Mutating an antibody Fv against a plasmid stabilization protein

The target is a plasmid stabilization protein from unclassified Bacteroidota, possibly a single domain of it: MRIILRIKAQKSISDIAEYIENNGFPGTALSFIARIEKFTESLVIFPNKYPICRQQKFTKRSYRCAVFESDYIFVFKAVNNQLIIYNIIHSKRLK

The starting Fv, numbered sequentially along each chain: VH: QVQLLESGAVLARPGTSVKISCKASGFTSTNLAIHWVKQRPGQGLEWIGGNNLNSGYTMYDPKFQGRVTITADTSTSTVFMELSSLRSEDTAVYYCARENATNFDYWGQGTLVTVSS VL: DIQMTQSPSSLSASVGDRVTITCKASQDISKFVSWYQQKPEKAPKSLIYYADNLEDGVPSRFSGSGSGTDYTLTISSLQPEDFATYYCLQLFDFPYTFGGGTKVEIK

All structures and effects described here were computed, and none was confirmed by experiment.

The first variant, heavy G50L, was expected to reduce affinity sharply. Gly50 in CDR-H2 lay just within reach of the target's Phe25, and with leucine there the complex could not be modelled reliably. Glycine has no side chain, so this spot may have lacked room for a branched one.

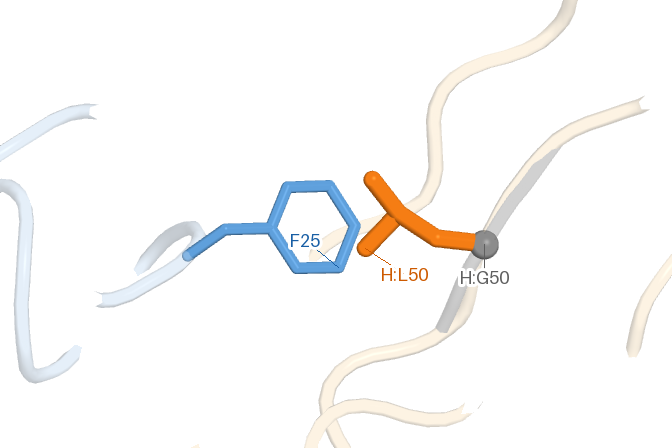
Heavy G50L near target Phe25, overlaid on the earlier design's pose, with the old side chain gray, the new one orange and target residues blue. Only one of the repeated predictions is pictured each time, with dashes for its possible hydrogen bonds; only those that persist from model to model count as bonds in the text.

Heavy N52Y with heavy A101Y was expected to hurt badly. In the starting design, Asn52 hydrogen-bonded to the backbone of target Gly24, and Ala101 in CDR-H3 rested against target Pro26. The variant had no dependable binding pose. The large rings may have crowded this target loop, but neither could be blamed individually.

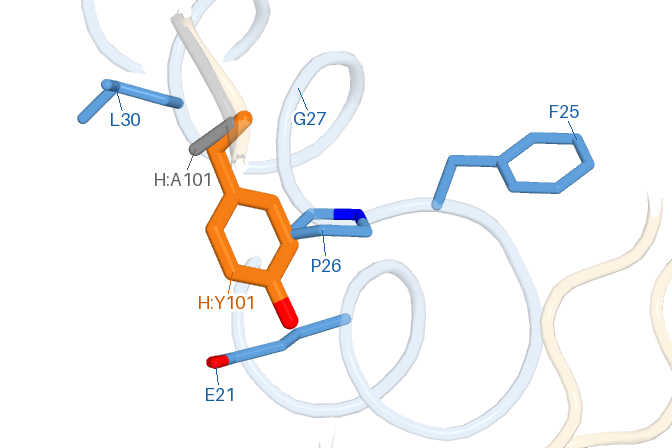
Heavy A101Y overlaid on the earlier design's pose, with target Glu21, Phe25, Pro26, Gly27 and Leu30.

Heavy A101T alone was expected to leave affinity about the same. Threonine leaned on target Leu30, where alanine had leaned on Pro26. Elsewhere, light Phe92 stopped packing against target Ser31, and light Asp93 came near the like-charged target Glu69. One contact seemed to have been traded for another, and the starting design was kept.

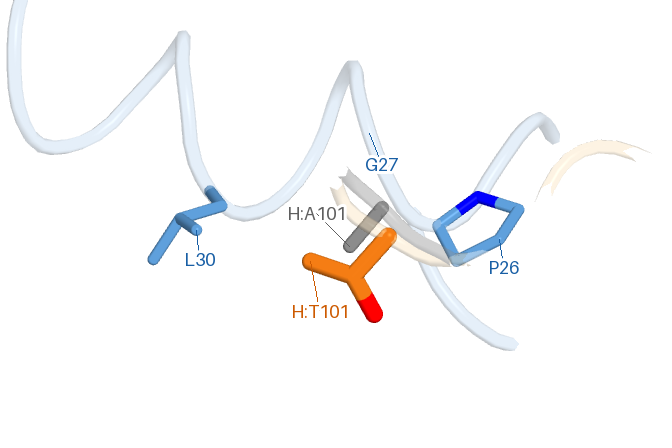
Heavy A101T with target Pro26, Gly27 and Leu30.

For heavy N51H, the expectation was reduced affinity. Asn51 only grazed target Phe25, yet the histidine variant could not be placed on the target with confidence. So slight a contact explained little, though the ring may have disturbed the shape of CDR-H2.

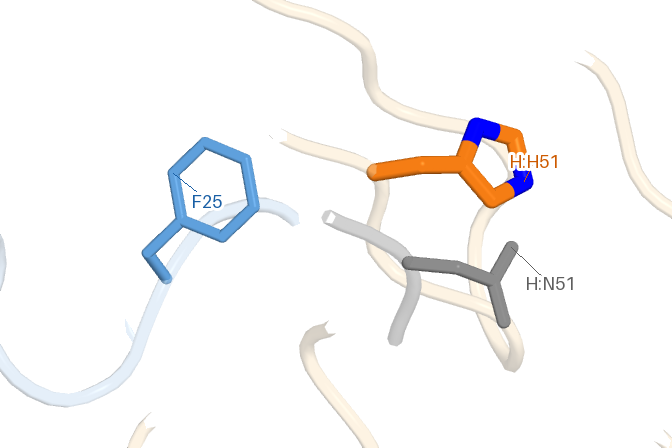
Heavy N51H beside target Phe25.

Pairing heavy N52S with light F32Y was expected to hurt severely. The mutations shortened the residue that bonded to the target's Gly24 backbone and added a hydroxyl to a CDR-L1 ring lying against target Leu30, Ser31 and Ala34. No trustworthy pose emerged, and either change could have been responsible.

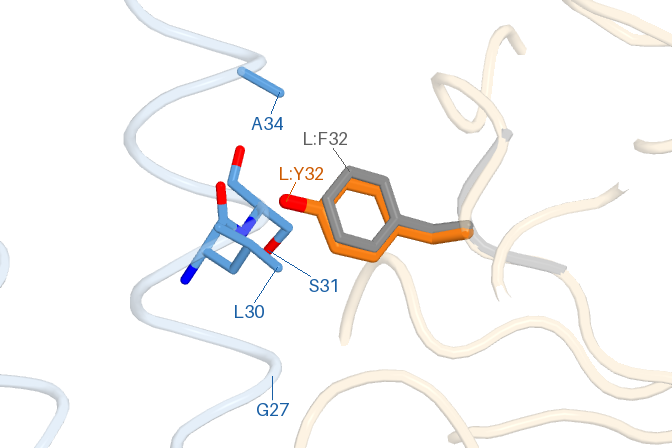
Light F32Y overlaid on the earlier design's pose, with target Gly27, Leu30, Ser31 and Ala34.

Heavy N100R together with light D93N was expected to enhance affinity. Heavy position 100 made no consistent target contact before or after. Light Asp93 in CDR-L3 had made none either, but Asn93 packed against target Arg35 and hydrogen-bonded to target Glu69. Light Tyr96 also gained a hydrogen bond to target Thr28, while light Phe92 lost its packing on Ser31. Replacing a carboxylate with a neutral hydrogen-bond donor plausibly suited the acidic Glu69, although the mutations were not tried separately. This variant became the best design so far.

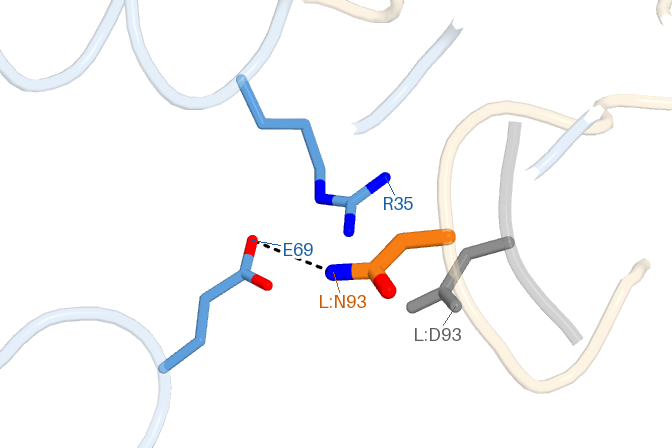
Light D93N with target Arg35 and Glu69.

On that background, heavy A101T with light F94P was expected to make little difference. Thr101 packed on target Pro26, which alanine had by now only brushed. Pro94 gave up phenylalanine's packing against target Phe25 and Thr28, retaining just a faint touch on Thr28. Light Tyr96 picked up Phe25, and heavy Ala33 shifted from Phe25 to Pro26. Gains and losses may have cancelled, and neither mutation was kept.

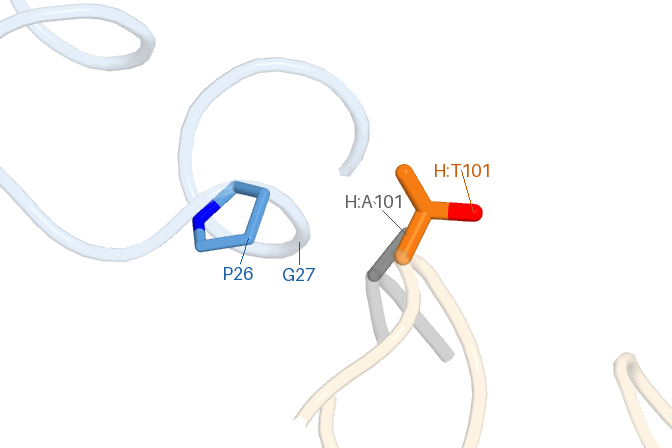
Heavy A101T with target Pro26 and Gly27.

Heavy A101I was expected to help. Like alanine, isoleucine touched target Pro26 and Gly27 only lightly, but it also reached Leu30. Heavy Ala33 gained packing on Pro26, while light Phe94 and Tyr96 lost their contacts with target Thr28. These shifts did not clearly explain the gain. Isoleucine's larger, wholly nonpolar side chain may have suited this hydrophobic patch better than alanine or threonine did. It was carried forward in the best design so far.

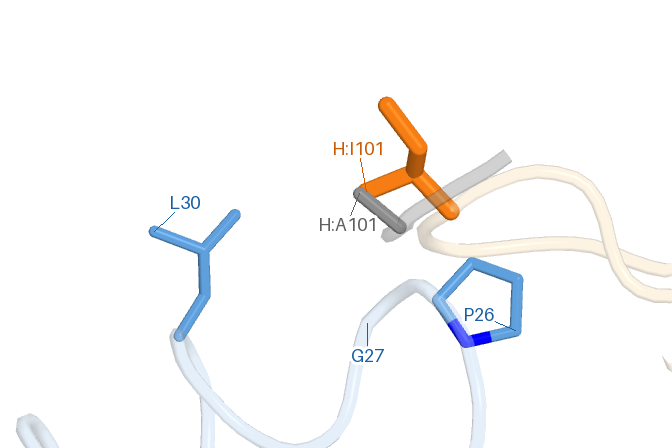
Heavy A101I with target Pro26, Gly27 and Leu30.

Combining heavy R100P and light F32M was expected to reduce affinity. Proline, like the arginine it replaced, merely skimmed target Pro26. Met32 kept target Leu30 and Ser31 but exchanged Ala34 for Gly27. Light Phe92 regained Ser31 and lost Ala34, light Asp28 stopped packing on target Lys38, and heavy Ala33 left Pro26. The light chain seemed to sit less well along the target helix, though proline could also have strained CDR-H3. Both mutations were dropped.

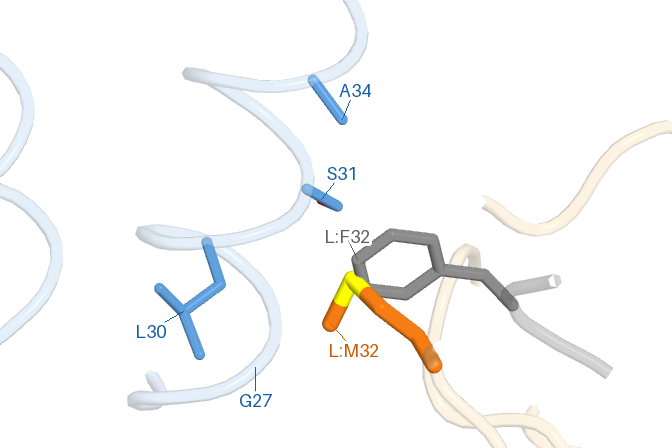
Light F32M with target Gly27, Leu30, Ser31 and Ala34.

The variant with heavy N31D and heavy R100L was expected to hurt a great deal. Asn31 in CDR-H1 had hydrogen-bonded to the backbone of target Glu21, whereas aspartate held no lasting contact. Leu100 lost arginine's slight touch on target Pro26, although heavy Ile101 now packed there. Aspartate cannot donate a side-chain hydrogen bond, and the pair made the Fv more negative near an acidic target residue. Either effect might have mattered, and the two mutations' shares remained unknown.

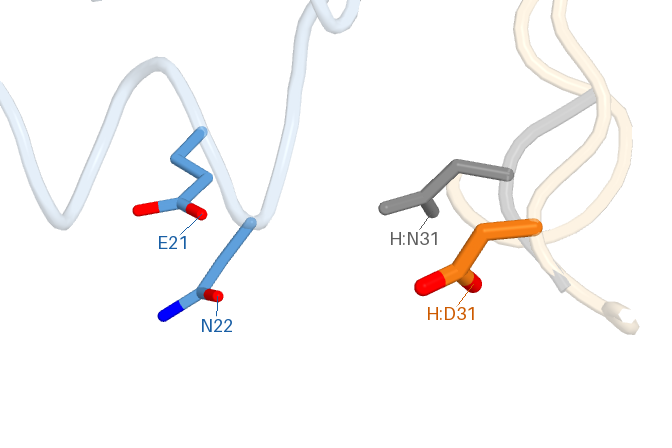
Heavy N31D with target Glu21 and Asn22.

A single mutation, heavy N31Y, was expected to reduce affinity. Tyrosine replaced the bond to the target's Glu21 backbone with one to the Gly24 backbone, and it packed on Pro26. The added contact did not make a better design. Since both replacements of Asn31 lost the Glu21 bond, a short amide probably fitted best here.

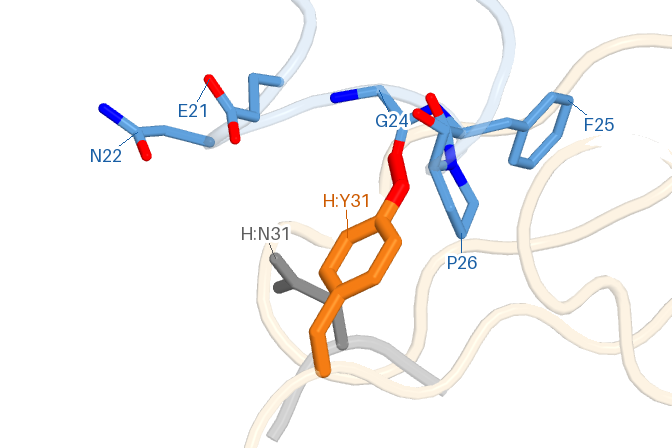
Heavy N31Y with target Glu21, Asn22, Gly24, Phe25 and Pro26.

Heavy N52Q was expected to be roughly neutral. Asparagine had bonded to the target's Gly24 backbone and packed on Phe25, while the longer glutamine packed on both without the bond. That hydrogen bond therefore seemed dispensable when packing took its place. The best design so far kept Asn52.

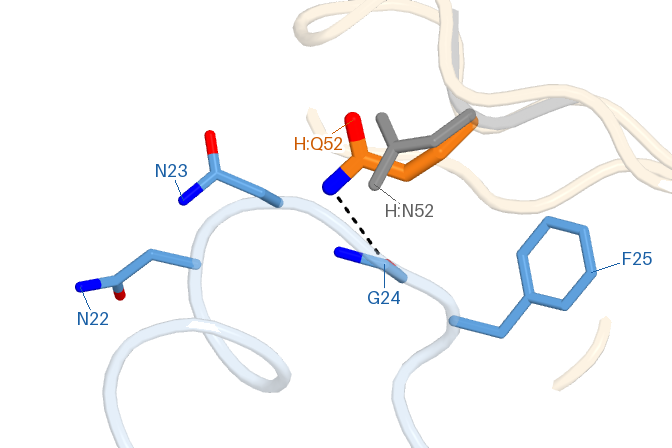
Heavy N52Q with target Asn22, Asn23, Gly24 and Phe25.

With heavy E99N and light S30A, affinity was expected to be enhanced. Glu99 in CDR-H3 had packed on target Pro26 and hydrogen-bonded to the Gly27 backbone. Asn99 kept the packing and bonded to the Pro26 backbone instead. Light Ala30, like serine, stayed at the fringe of target Ala34 and Lys38, and heavy Ala33 lost its packing on Phe25. A neutral amide may have been cheaper to bury against this loop than a charge, but the gain could be credited only to the pair. Both mutations joined the best design so far.

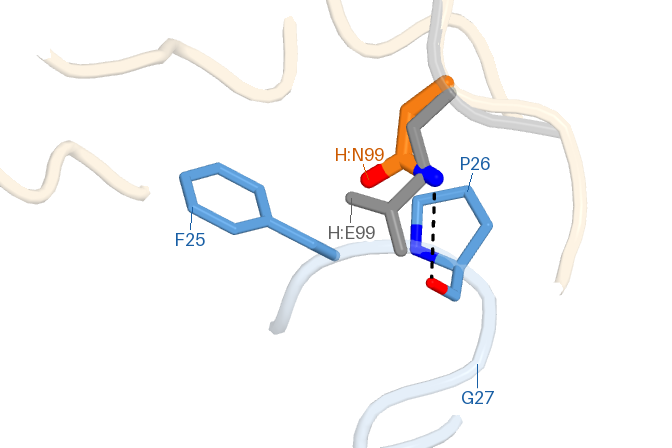
Heavy E99N with target Phe25, Pro26 and Gly27.

Heavy M59W was expected to reduce affinity greatly. Met59 in CDR-H2 packed against target Phe25, and with tryptophan the binding pose became uncertain. The rigid indole was probably too bulky for a space that flexible methionine could fit.

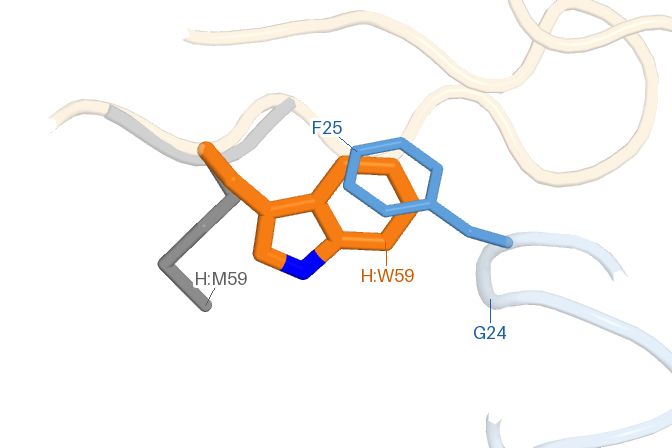
Heavy M59W overlaid on the earlier design's pose, with target Gly24 and Phe25.

Light F92M was expected neither to help nor to hurt appreciably. Methionine reproduced phenylalanine's packing on target Ala34 and Arg35, and the backbone of light position 92 still hydrogen-bonded to target Ser31 and Arg35. Because those bonds came from the main chain, an aromatic ring was apparently unnecessary. Phe92 was retained.

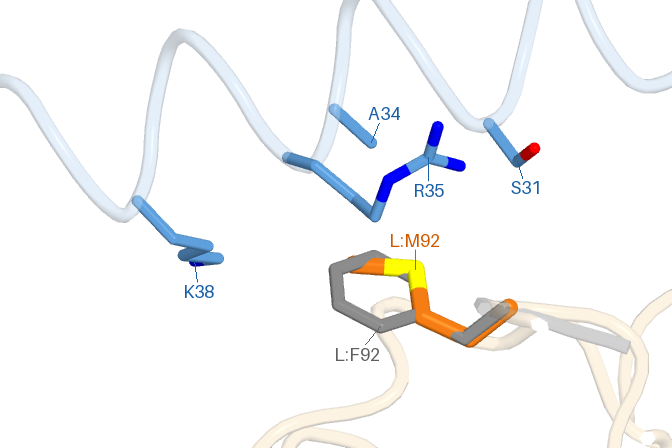
Light F92M with target Ser31, Ala34, Arg35 and Lys38.

The best design overall carried heavy E99N, N100R and A101I with light S30A and D93N. It was predicted to bind far better than the starting Fv, with moderate confidence in the modelled interface.

Its sequence was: VH: QVQLLESGAVLARPGTSVKISCKASGFTSTNLAIHWVKQRPGQGLEWIGGNNLNSGYTMYDPKFQGRVTITADTSTSTVFMELSSLRSEDTAVYYCARNRITNFDYWGQGTLVTVSS VL: DIQMTQSPSSLSASVGDRVTITCKASQDIAKFVSWYQQKPEKAPKSLIYYADNLEDGVPSRFSGSGSGTDYTLTISSLQPEDFATYYCLQLFNFPYTFGGGTKVEIK

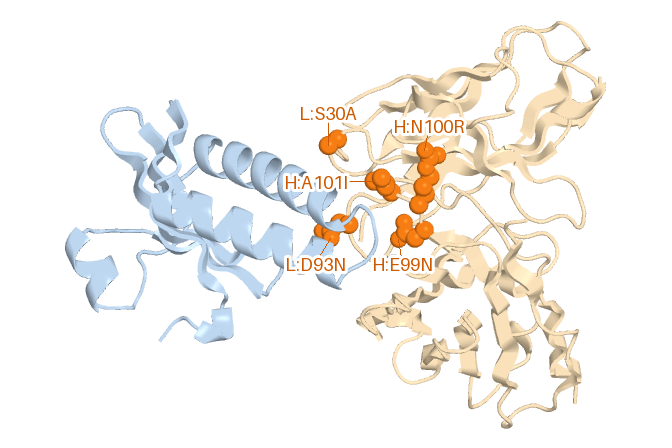
The final complex, with the target pale blue, the Fv pale orange and the side chains that differ from the start as orange spheres.

The predictions favored a close fit around the target loop from Asn23 to Gly27. Target Phe25 was the hub, surrounded by heavy His35, Asn52, Tyr57 and Met59 and light Phe94, while heavy Ala33 rested on Pro26. Small, neutral polar side chains at heavy Ser55, Asn52 and Asn99 bonded to the loop's backbone. Asparagine was also preferred at heavy 31, and nonpolar isoleucine at heavy 101 near target Pro26 and Leu30.

Along the adjoining target helix, the predictions favored phenylalanine at light 32 against Leu30, Ser31 and Ala34, and phenylalanine or methionine at light 92, whose backbone bonded to Ser31 and Arg35. Light Asp28 formed a salt bridge with target Lys38, and neutral light Asn93 served both Arg35 and Glu69.

The predictions argued most clearly against added bulk at heavy 50, 51 and 59 around Phe25, and against tyrosine at heavy 31. On the weaker evidence of paired mutations, they also disfavored acidic side chains at heavy 31, heavy 99 and light 93, and the replacement of light Phe32 or heavy Arg100.